The target is a CARDB domain-containing protein from Kitasatospora.

Target sequence: MLATLDTGGNALGDVVITGVPRARTGGLHAVVVTITNTGLDTASYAVQVDFTDTSGKTVDSAVVGAERLPAGEQAQPVAFSRAPADQTLLPVVVKAVRF

Starting nanobody (VHH), numbered sequentially along the chain: QVQLQESGGGLVQPGGSLRLSCAASGRPLSHYIVGWFRQAPGKGREFVASIFDIVGYTDYTDSVKGRFTISRDNAKNTMYLQMNNLKPEDTATYYCARARPIQLSRDPADYDHWGQGTQVTVSS

The predicted pose of the binder on its target:
């Protein structure tokens, strides 16, 4: 098993990202990562967001999450990239793990 | 009383190798972003490397890429930093640290638990 310790499930269905206009972030690329625990138990979440260029190449990555999120509750951490503000980047959730 | 404890520092010749260990008590390190920082005299703490196993993420500062490898052993709740091809500029006190939220960061201010440090000296 390479690199991945997936002791929980694929949690992409619990995650939605919403872009933040760069004027509001002072020029940083950013997304709000809305995590909803749709399960029956308290769980933690980790979400990897890649910021890709127009060719699909990953320029930067961020990891955010929620620790011990109660069933039915949401968390909205913000994922940032430090890539230059004038570069067009497309955020993509590449991994979400519930654990 | 101690939550993070480094070991494995020492004196080594240029080109040599050392492996640092960071033993933790309490919650599993795999649930946290954990990392290594270093501090040379008169300087601030500099990010070296970090790991977050849940998503399989590792990050390294440019000056150590290809020479240093961060890893961990879940059964021992211990993080490691394998340092190869050591150079005099790697001389510093090395600290292990655990990030407060689940959030990737190279900024020491985002880490809320720190070890006491272990000295690495690279000298002819």
């Amino acid at each position: 098993m390479l690199a991945t310790l997936d002791t929980g499930g694929n949690a992409l269905g619990d995650v939605v990202i919403t872009g933040v206009p760069r004027a509001r972030t002072g020029g940083l690329h950013a997304v709000v990562v809305t995590i909803t625990n749709t399960g029956l138990d308290t769980a933690s979440y980790a979400v990897q967001v890649d910021f890709t260029d127009t060719s699909g190449k990953t320029v930067d990555s961020a990891v955010v999450g929620a620790e011990r999120l109660p069933a039915g509750e949401q968390a909205q951490p913000v994922a940032f990239s430090r890539a230059p503000a004038d570069q067009t980047l497309l955020p993509v959730v590449v991994k979400a793990v519930r654990f | 009383q101690v939550q993070l404890q480094e070991s494995g520092g020492g004196l080594v010749q240029p080109g040599g190798s050392l492996r640092l260990s960071c033993a933790a008590s309490g919650r599993p390190l795999s649930h946290y972003i954990v990392g290594w920082f270093r501090q040379a005299p008169g300087k601030g703490r500099e990010f070296v490397a970090s790991i977050f196993d849940i998503v399989g993420y590792t990050d390294y500062t440019d000056s150590v890429k290809g020479r240093f490898t961060i890893s961990r052993d879940n059964a021992k709740n211990t993080m490691y930093l394998q340092m190869n091809n050591l150079k005099p500029e790697d001389t510093a006190t090395y600290y292990c640290a655990r990030a407060r939220p689940i959030q990737l960061s190279r900024d020491p201010a985002d880490y809320d638990h720190w070890g006491q440090g272990t000295q690495v000296t690279v000298s002819s």

All structures and binding outcomes here are computational predictions, and none comes from an assay.

## Mutant 1

The starting design is the first reference. It has no reliable placement on the target, so its contacts are unknown. Do the binder mutations G56->A in CDR2 and I102->V in CDR3 make it a better or a worse binder?

Result: A worse binder, by prediction. One position gains a methyl group and the other loses one, but the placement stays uncertain and no contact explains the decline.

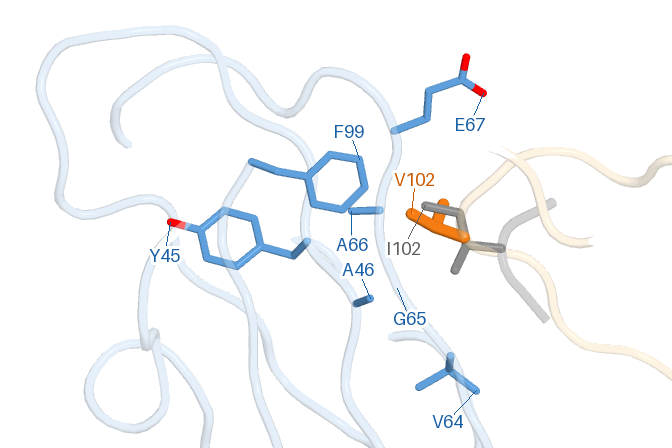
I102->V is shown with target residues including A46, G65 and E67, with the old side chain gray, the new one orange and the target's residues blue. The close-ups each come from a single predicted structure, whose polar contacts are dashed; the text goes by what most predictions agree on, which may be fewer bonds.

## Mutant 2

D53->A removes a negative charge from the binder's CDR2, and I54->V shortens the neighbouring side chain. What is the expected consequence for target engagement?

Result: Probably weaker engagement. The binder still has no dependable pose, and the effects of the two mutations cannot be separated.

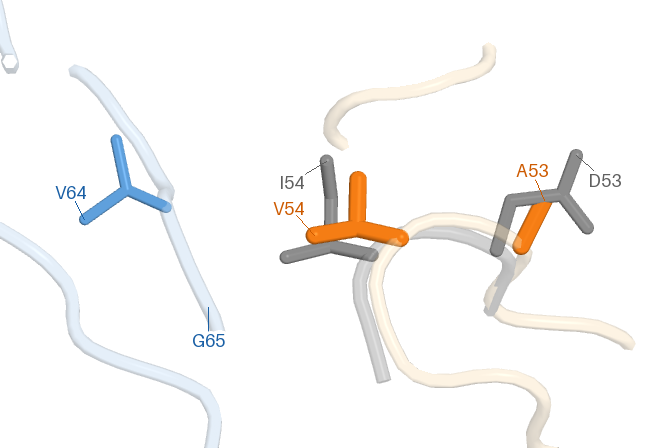
D53->A and I54->V are shown with target V64 and G65, the old binder laid onto the new pose.

## Mutant 3

Y32->Q in CDR1 and Y57->K in CDR2 replace two binder rings with flexible polar side chains. Does this reduce predicted affinity?

Result: Yes, it reduces it. Losing aromatic surface may be costly, but there is no trustworthy complex against which to check that idea.

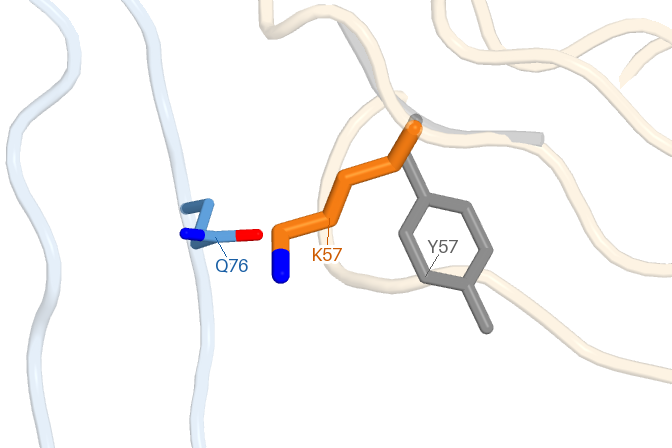
Y57->K is shown with target Q76, the old binder laid onto the new pose.

## Mutant 4

F52->N and I54->T make two hydrophobic CDR2 residues smaller and more polar. Is this mutant predicted to bind worse than the reference?

Result: Yes, worse. The loop may need its hydrophobic character, although the pose remains unresolved and neither mutation is tested alone.

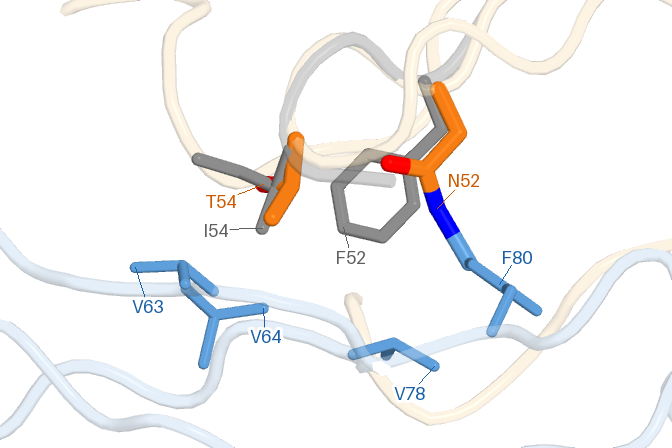
F52->N and I54->T are shown with target V63, V64, V78 and F80, the old binder laid onto the new pose.

## Mutant 5

Within CDR2, F52->G removes a ring and G56->M adds a long side chain where there was none. Is modelled binding tighter or looser?

Result: Looser. Both mutants that give up binder F52 fare worse, which hints that the ring is useful, but each carries another mutation and lacks a settled pose.

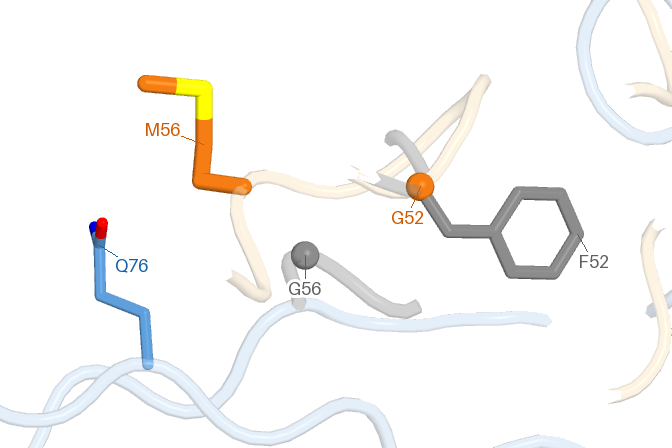
F52->G and G56->M are shown with target Q76, the old binder laid onto the new pose.

## Mutant 6

Y32->R puts a positive charge in CDR1, and G56->E puts a negative one in CDR2. How would you summarise the binding consequence?

Result: Predicted binding is essentially unaltered. The mutations could each be neutral or could offset one another, and the uncertain placement cannot tell us which.

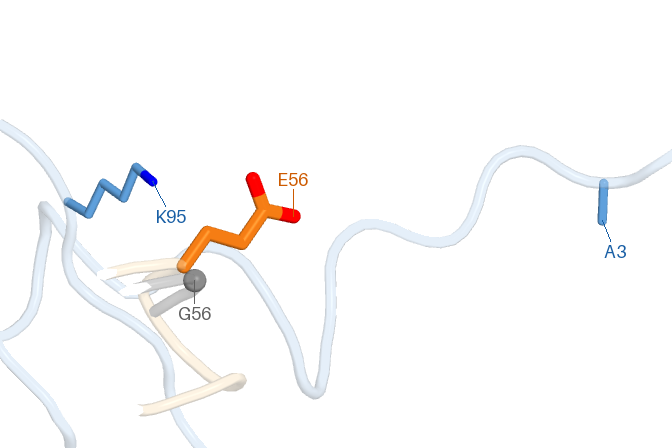
G56->E is shown with target A3 and K95.

## Mutant 7

H31->K exchanges an imidazole ring in CDR1 for a long, positively charged side chain. Does it make a better or a worse binder?

Result: A worse binder, as computed. This lone mutation shows that histidine is preferred to lysine here, though no reliable contacts reveal why.

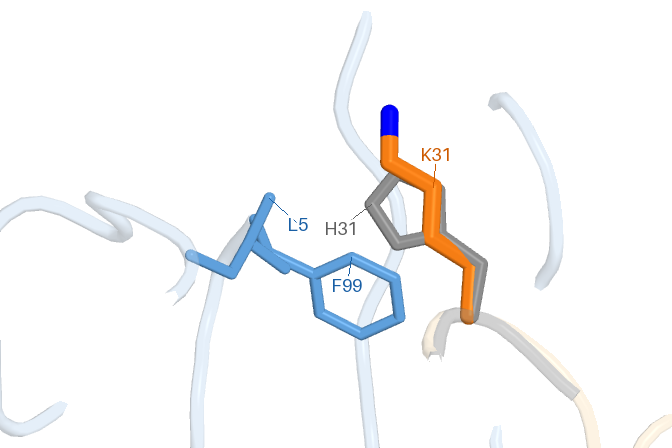
H31->K is shown with target L5 and F99.

## Mutant 8

In CDR2, D53->R reverses a charge and G56->M adds bulk. What do you predict for target engagement?

Result: Probably weaker engagement, again without a credible pose. Both replacements of binder D53 accompany a decline, as does methionine at 56 each time, so either mutation could be responsible.

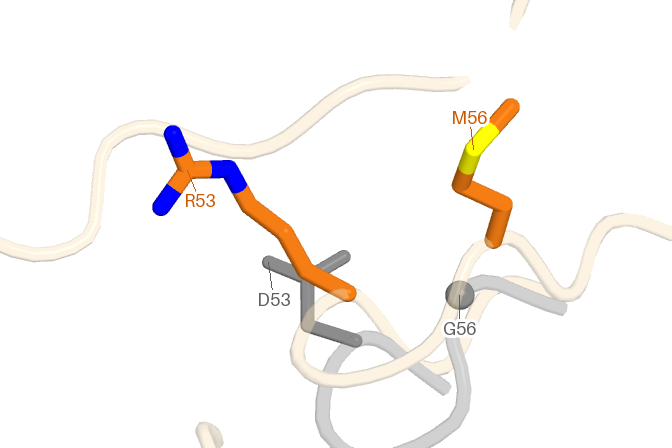
D53->R and G56->M are shown with the old binder laid onto the new pose and no target residue close enough to draw.

## Mutant 9

R106->Y trades a positive charge in CDR3 for an aromatic ring. Does it reduce the binder's predicted affinity?

Result: No, it leaves it about as it is. Tyrosine does nothing to settle the pose, and the starting design remains the reference.

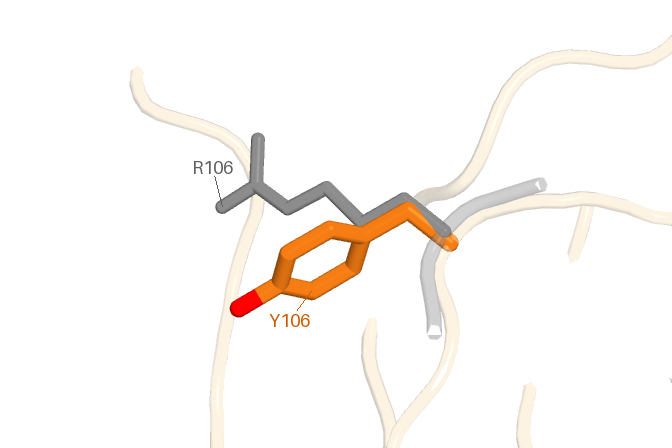
R106->Y is shown with no target residue close enough to draw.

## Mutant 10

I54->V trims a methyl group from CDR2, and G56->D adds a short acidic side chain. Neither old residue has known contacts. Is this mutant worse at binding than the reference?

Result: No, it is predicted to be far better, and it becomes the reference. The binder now takes a defined position on the target's strands. Its V54 rests against target A46, V97 and F99, while D56 only grazes target K95.

Valine plausibly fits that hydrophobic patch, and aspartate may shape the loop or be drawn toward the lysine. Neither earns the credit alone: I54->V also appears in mutant 2, which fares worse.

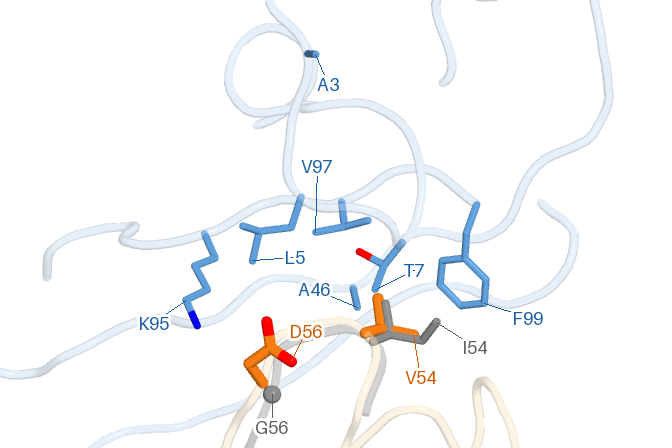
I54->V and G56->D are shown with target residues including A46, K95, V97 and F99.

## Mutant 11

Binder L104 in CDR3 lies against target V63, and their backbones share a hydrogen bond. Is binding tighter or looser after L104->F?

Result: Looser, in the prediction. F104 keeps both the hydrogen bond and the packing, so the contacts do not explain the loss. The larger, flat ring may simply fit less well than leucine.

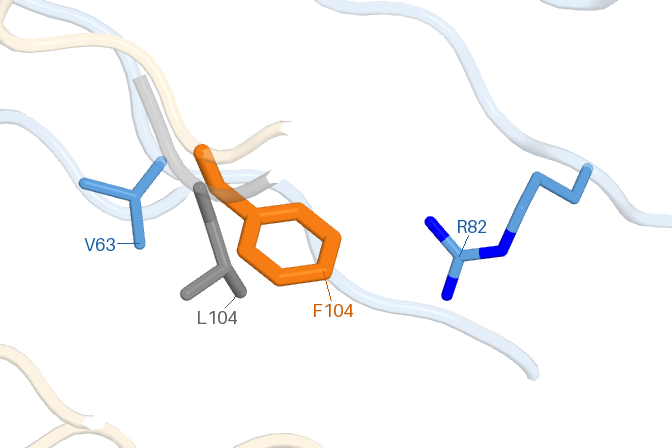
L104->F is shown with target V63 and R82.

## Mutant 12

Binder Y57 leans on target S61, and binder L104 has its packing and backbone bond with target V63. What is the binding consequence of Y57->F together with L104->R?

Result: Greatly reduced predicted binding, and the binder can no longer be placed with confidence. A charged arginine beside hydrophobic V63 is a plausible cause, but this pair does not isolate it.

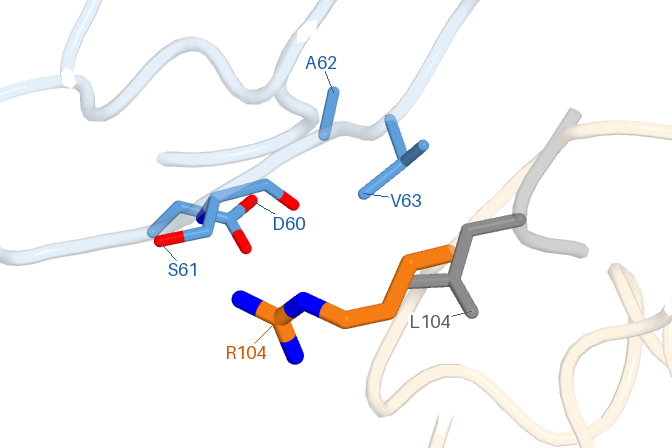
L104->R is shown with target D60, S61, A62 and V63.

## Mutant 13

Binder L29 in CDR1 makes no lasting target contact, while Y57 touches target S61. Do L29->I and Y57->F give a better or a worse binder?

Result: A better binder, by prediction, and both mutations enter the reference. I29 still has no persistent contact, whereas F57 now meets target Q48 and V63 as well as S61.

Without its hydroxyl, the ring may settle more closely onto the strands, although an indirect effect of I29 cannot be excluded. The result also strengthens the suspicion of L104->R in mutant 12.

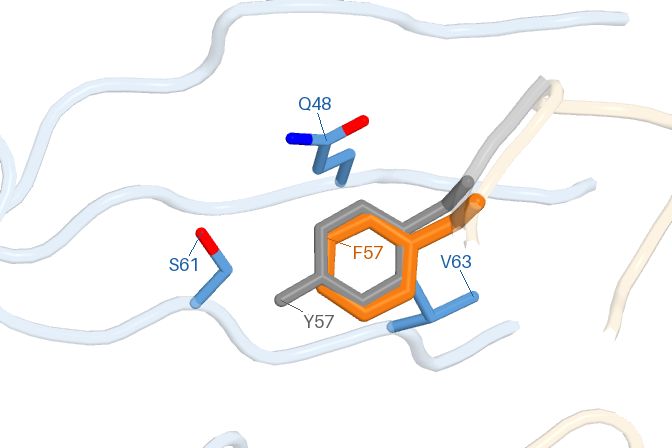
Y57->F is shown with target Q48, S61 and V63.

## Mutant 14

In CDR3, R100 just brushes target E67, and L104 sits against target V63 with their backbones hydrogen bonded. What should R100->Y with L104->I do to engagement?

Result: Probably weaker engagement, according to the prediction. Y100 packs against E67, I104 keeps the interactions with V63, and binder D56 gains a salt bridge to target K95. However, binder F57 loses its packing with target Q48 and S61, and binder D59 loses its salt bridge to target R82.

Removing a positive charge near E67, or branching the side chain closer to the backbone at 104, may shift the whole binder. Contacts can survive at the mutated sites while others are lost elsewhere.

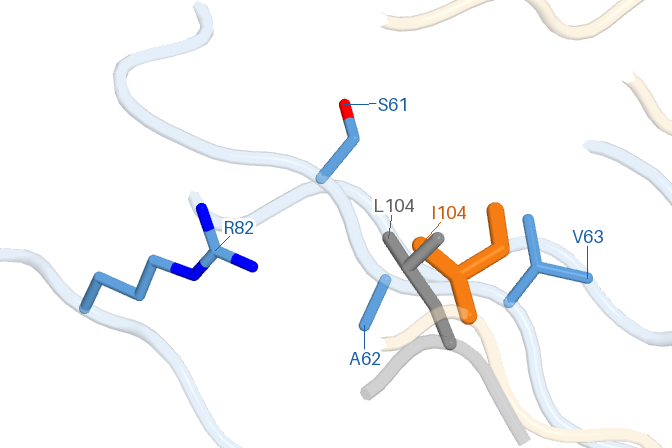
L104->I is shown with target S61, A62, V63 and R82.

## Mutant 15

Binder F57 lies across target Q48, S61 and V63, while Q103 in CDR3 skims target V63 and V64. Does F57->Y with Q103->F reduce predicted affinity?

Result: Yes, by a large margin, and the pose becomes unreliable. Tyrosine at 57 is compatible with a defined pose in mutant 10, so the bulky F103 may be disturbing the adjacent backbone pairing. The restored hydroxyl could also contribute.

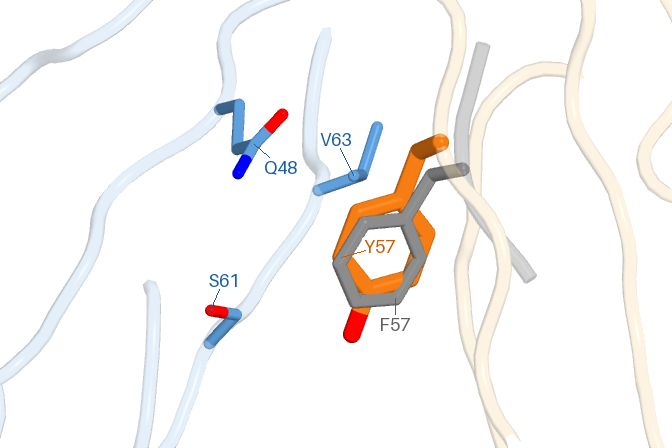
F57->Y is shown with target Q48, S61 and V63.

## Mutant 16

Binder V55 in CDR2 contacts target A46, V63 and K95, and its backbone hydrogen bonds to K95. Is the V55->L mutant worse at binding than the reference?

Result: No, its predicted binding is better, and it becomes the reference. L55 retains those interactions and also reaches target Q48 and V97. This mutation is tested alone, so the gain belongs to it, probably because the longer side chain fills space that valine leaves open.

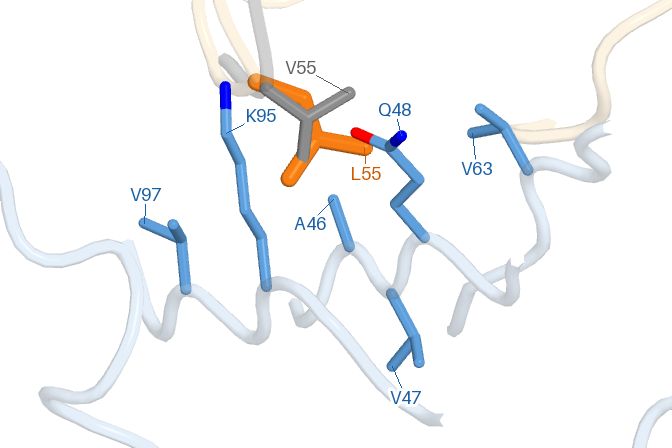
V55->L is shown with target A46, V47, Q48, V63, K95 and V97.

## What the target wants

Mutant 16 is the best design overall, carrying L29->I, I54->V, V55->L, G56->D and Y57->F. It is predicted to bind far better than the start, with moderate confidence in the modelled interface.

Final sequence: QVQLQESGGGLVQPGGSLRLSCAASGRPISHYIVGWFRQAPGKGREFVASIFDVLDFTDYTDSVKGRFTISRDNAKNTMYLQMNNLKPEDTATYYCARARPIQLSRDPADYDHWGQGTQVTVSS

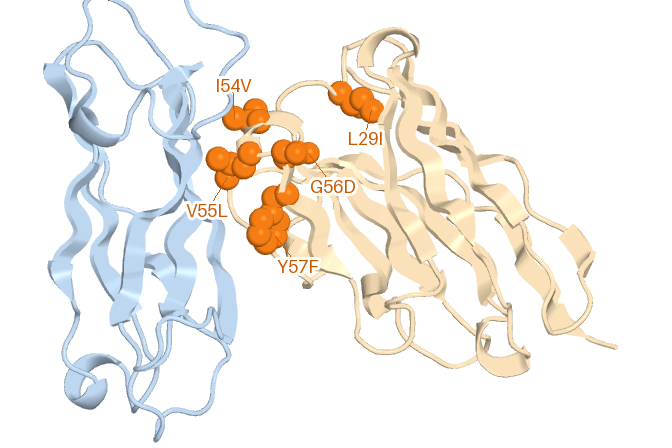
The final complex is shown with the target pale blue, the binder pale orange and the side chains that differ from the start as orange spheres.

The predictions favor a hydrophobic CDR2 spread over the target's strands. Binder F52 covers target A46 and V63, and a compact valine at 54 meets target V97 and F99. Leucine at 55, the only improvement traced to a single mutation, spans both areas while its backbone bonds to target K95. Phenylalanine at 57 appears to suit target Q48, S61 and V63. Aspartate at 56 accompanies the large gain, but its own role is unresolved.

In CDR3, they favor aliphatic residues whose backbones pair with the target's: binder I102 with target G65, and binder L104 with target V63. I102 also rests on target A46 and E67, and H31 in CDR1 lies against target F99. Binder R106 touches target R82 despite their like charges, and its only replacement, made in the starting design, changes little.

The predictions argue against lysine at binder position 31 and phenylalanine at 104. With less certainty, because the mutations come in pairs, they also discourage removing the ring at 52, replacing D53 or R100, shortening I102, and placing alanine or methionine at 56, lysine at 57, phenylalanine at 103, or arginine or isoleucine at 104.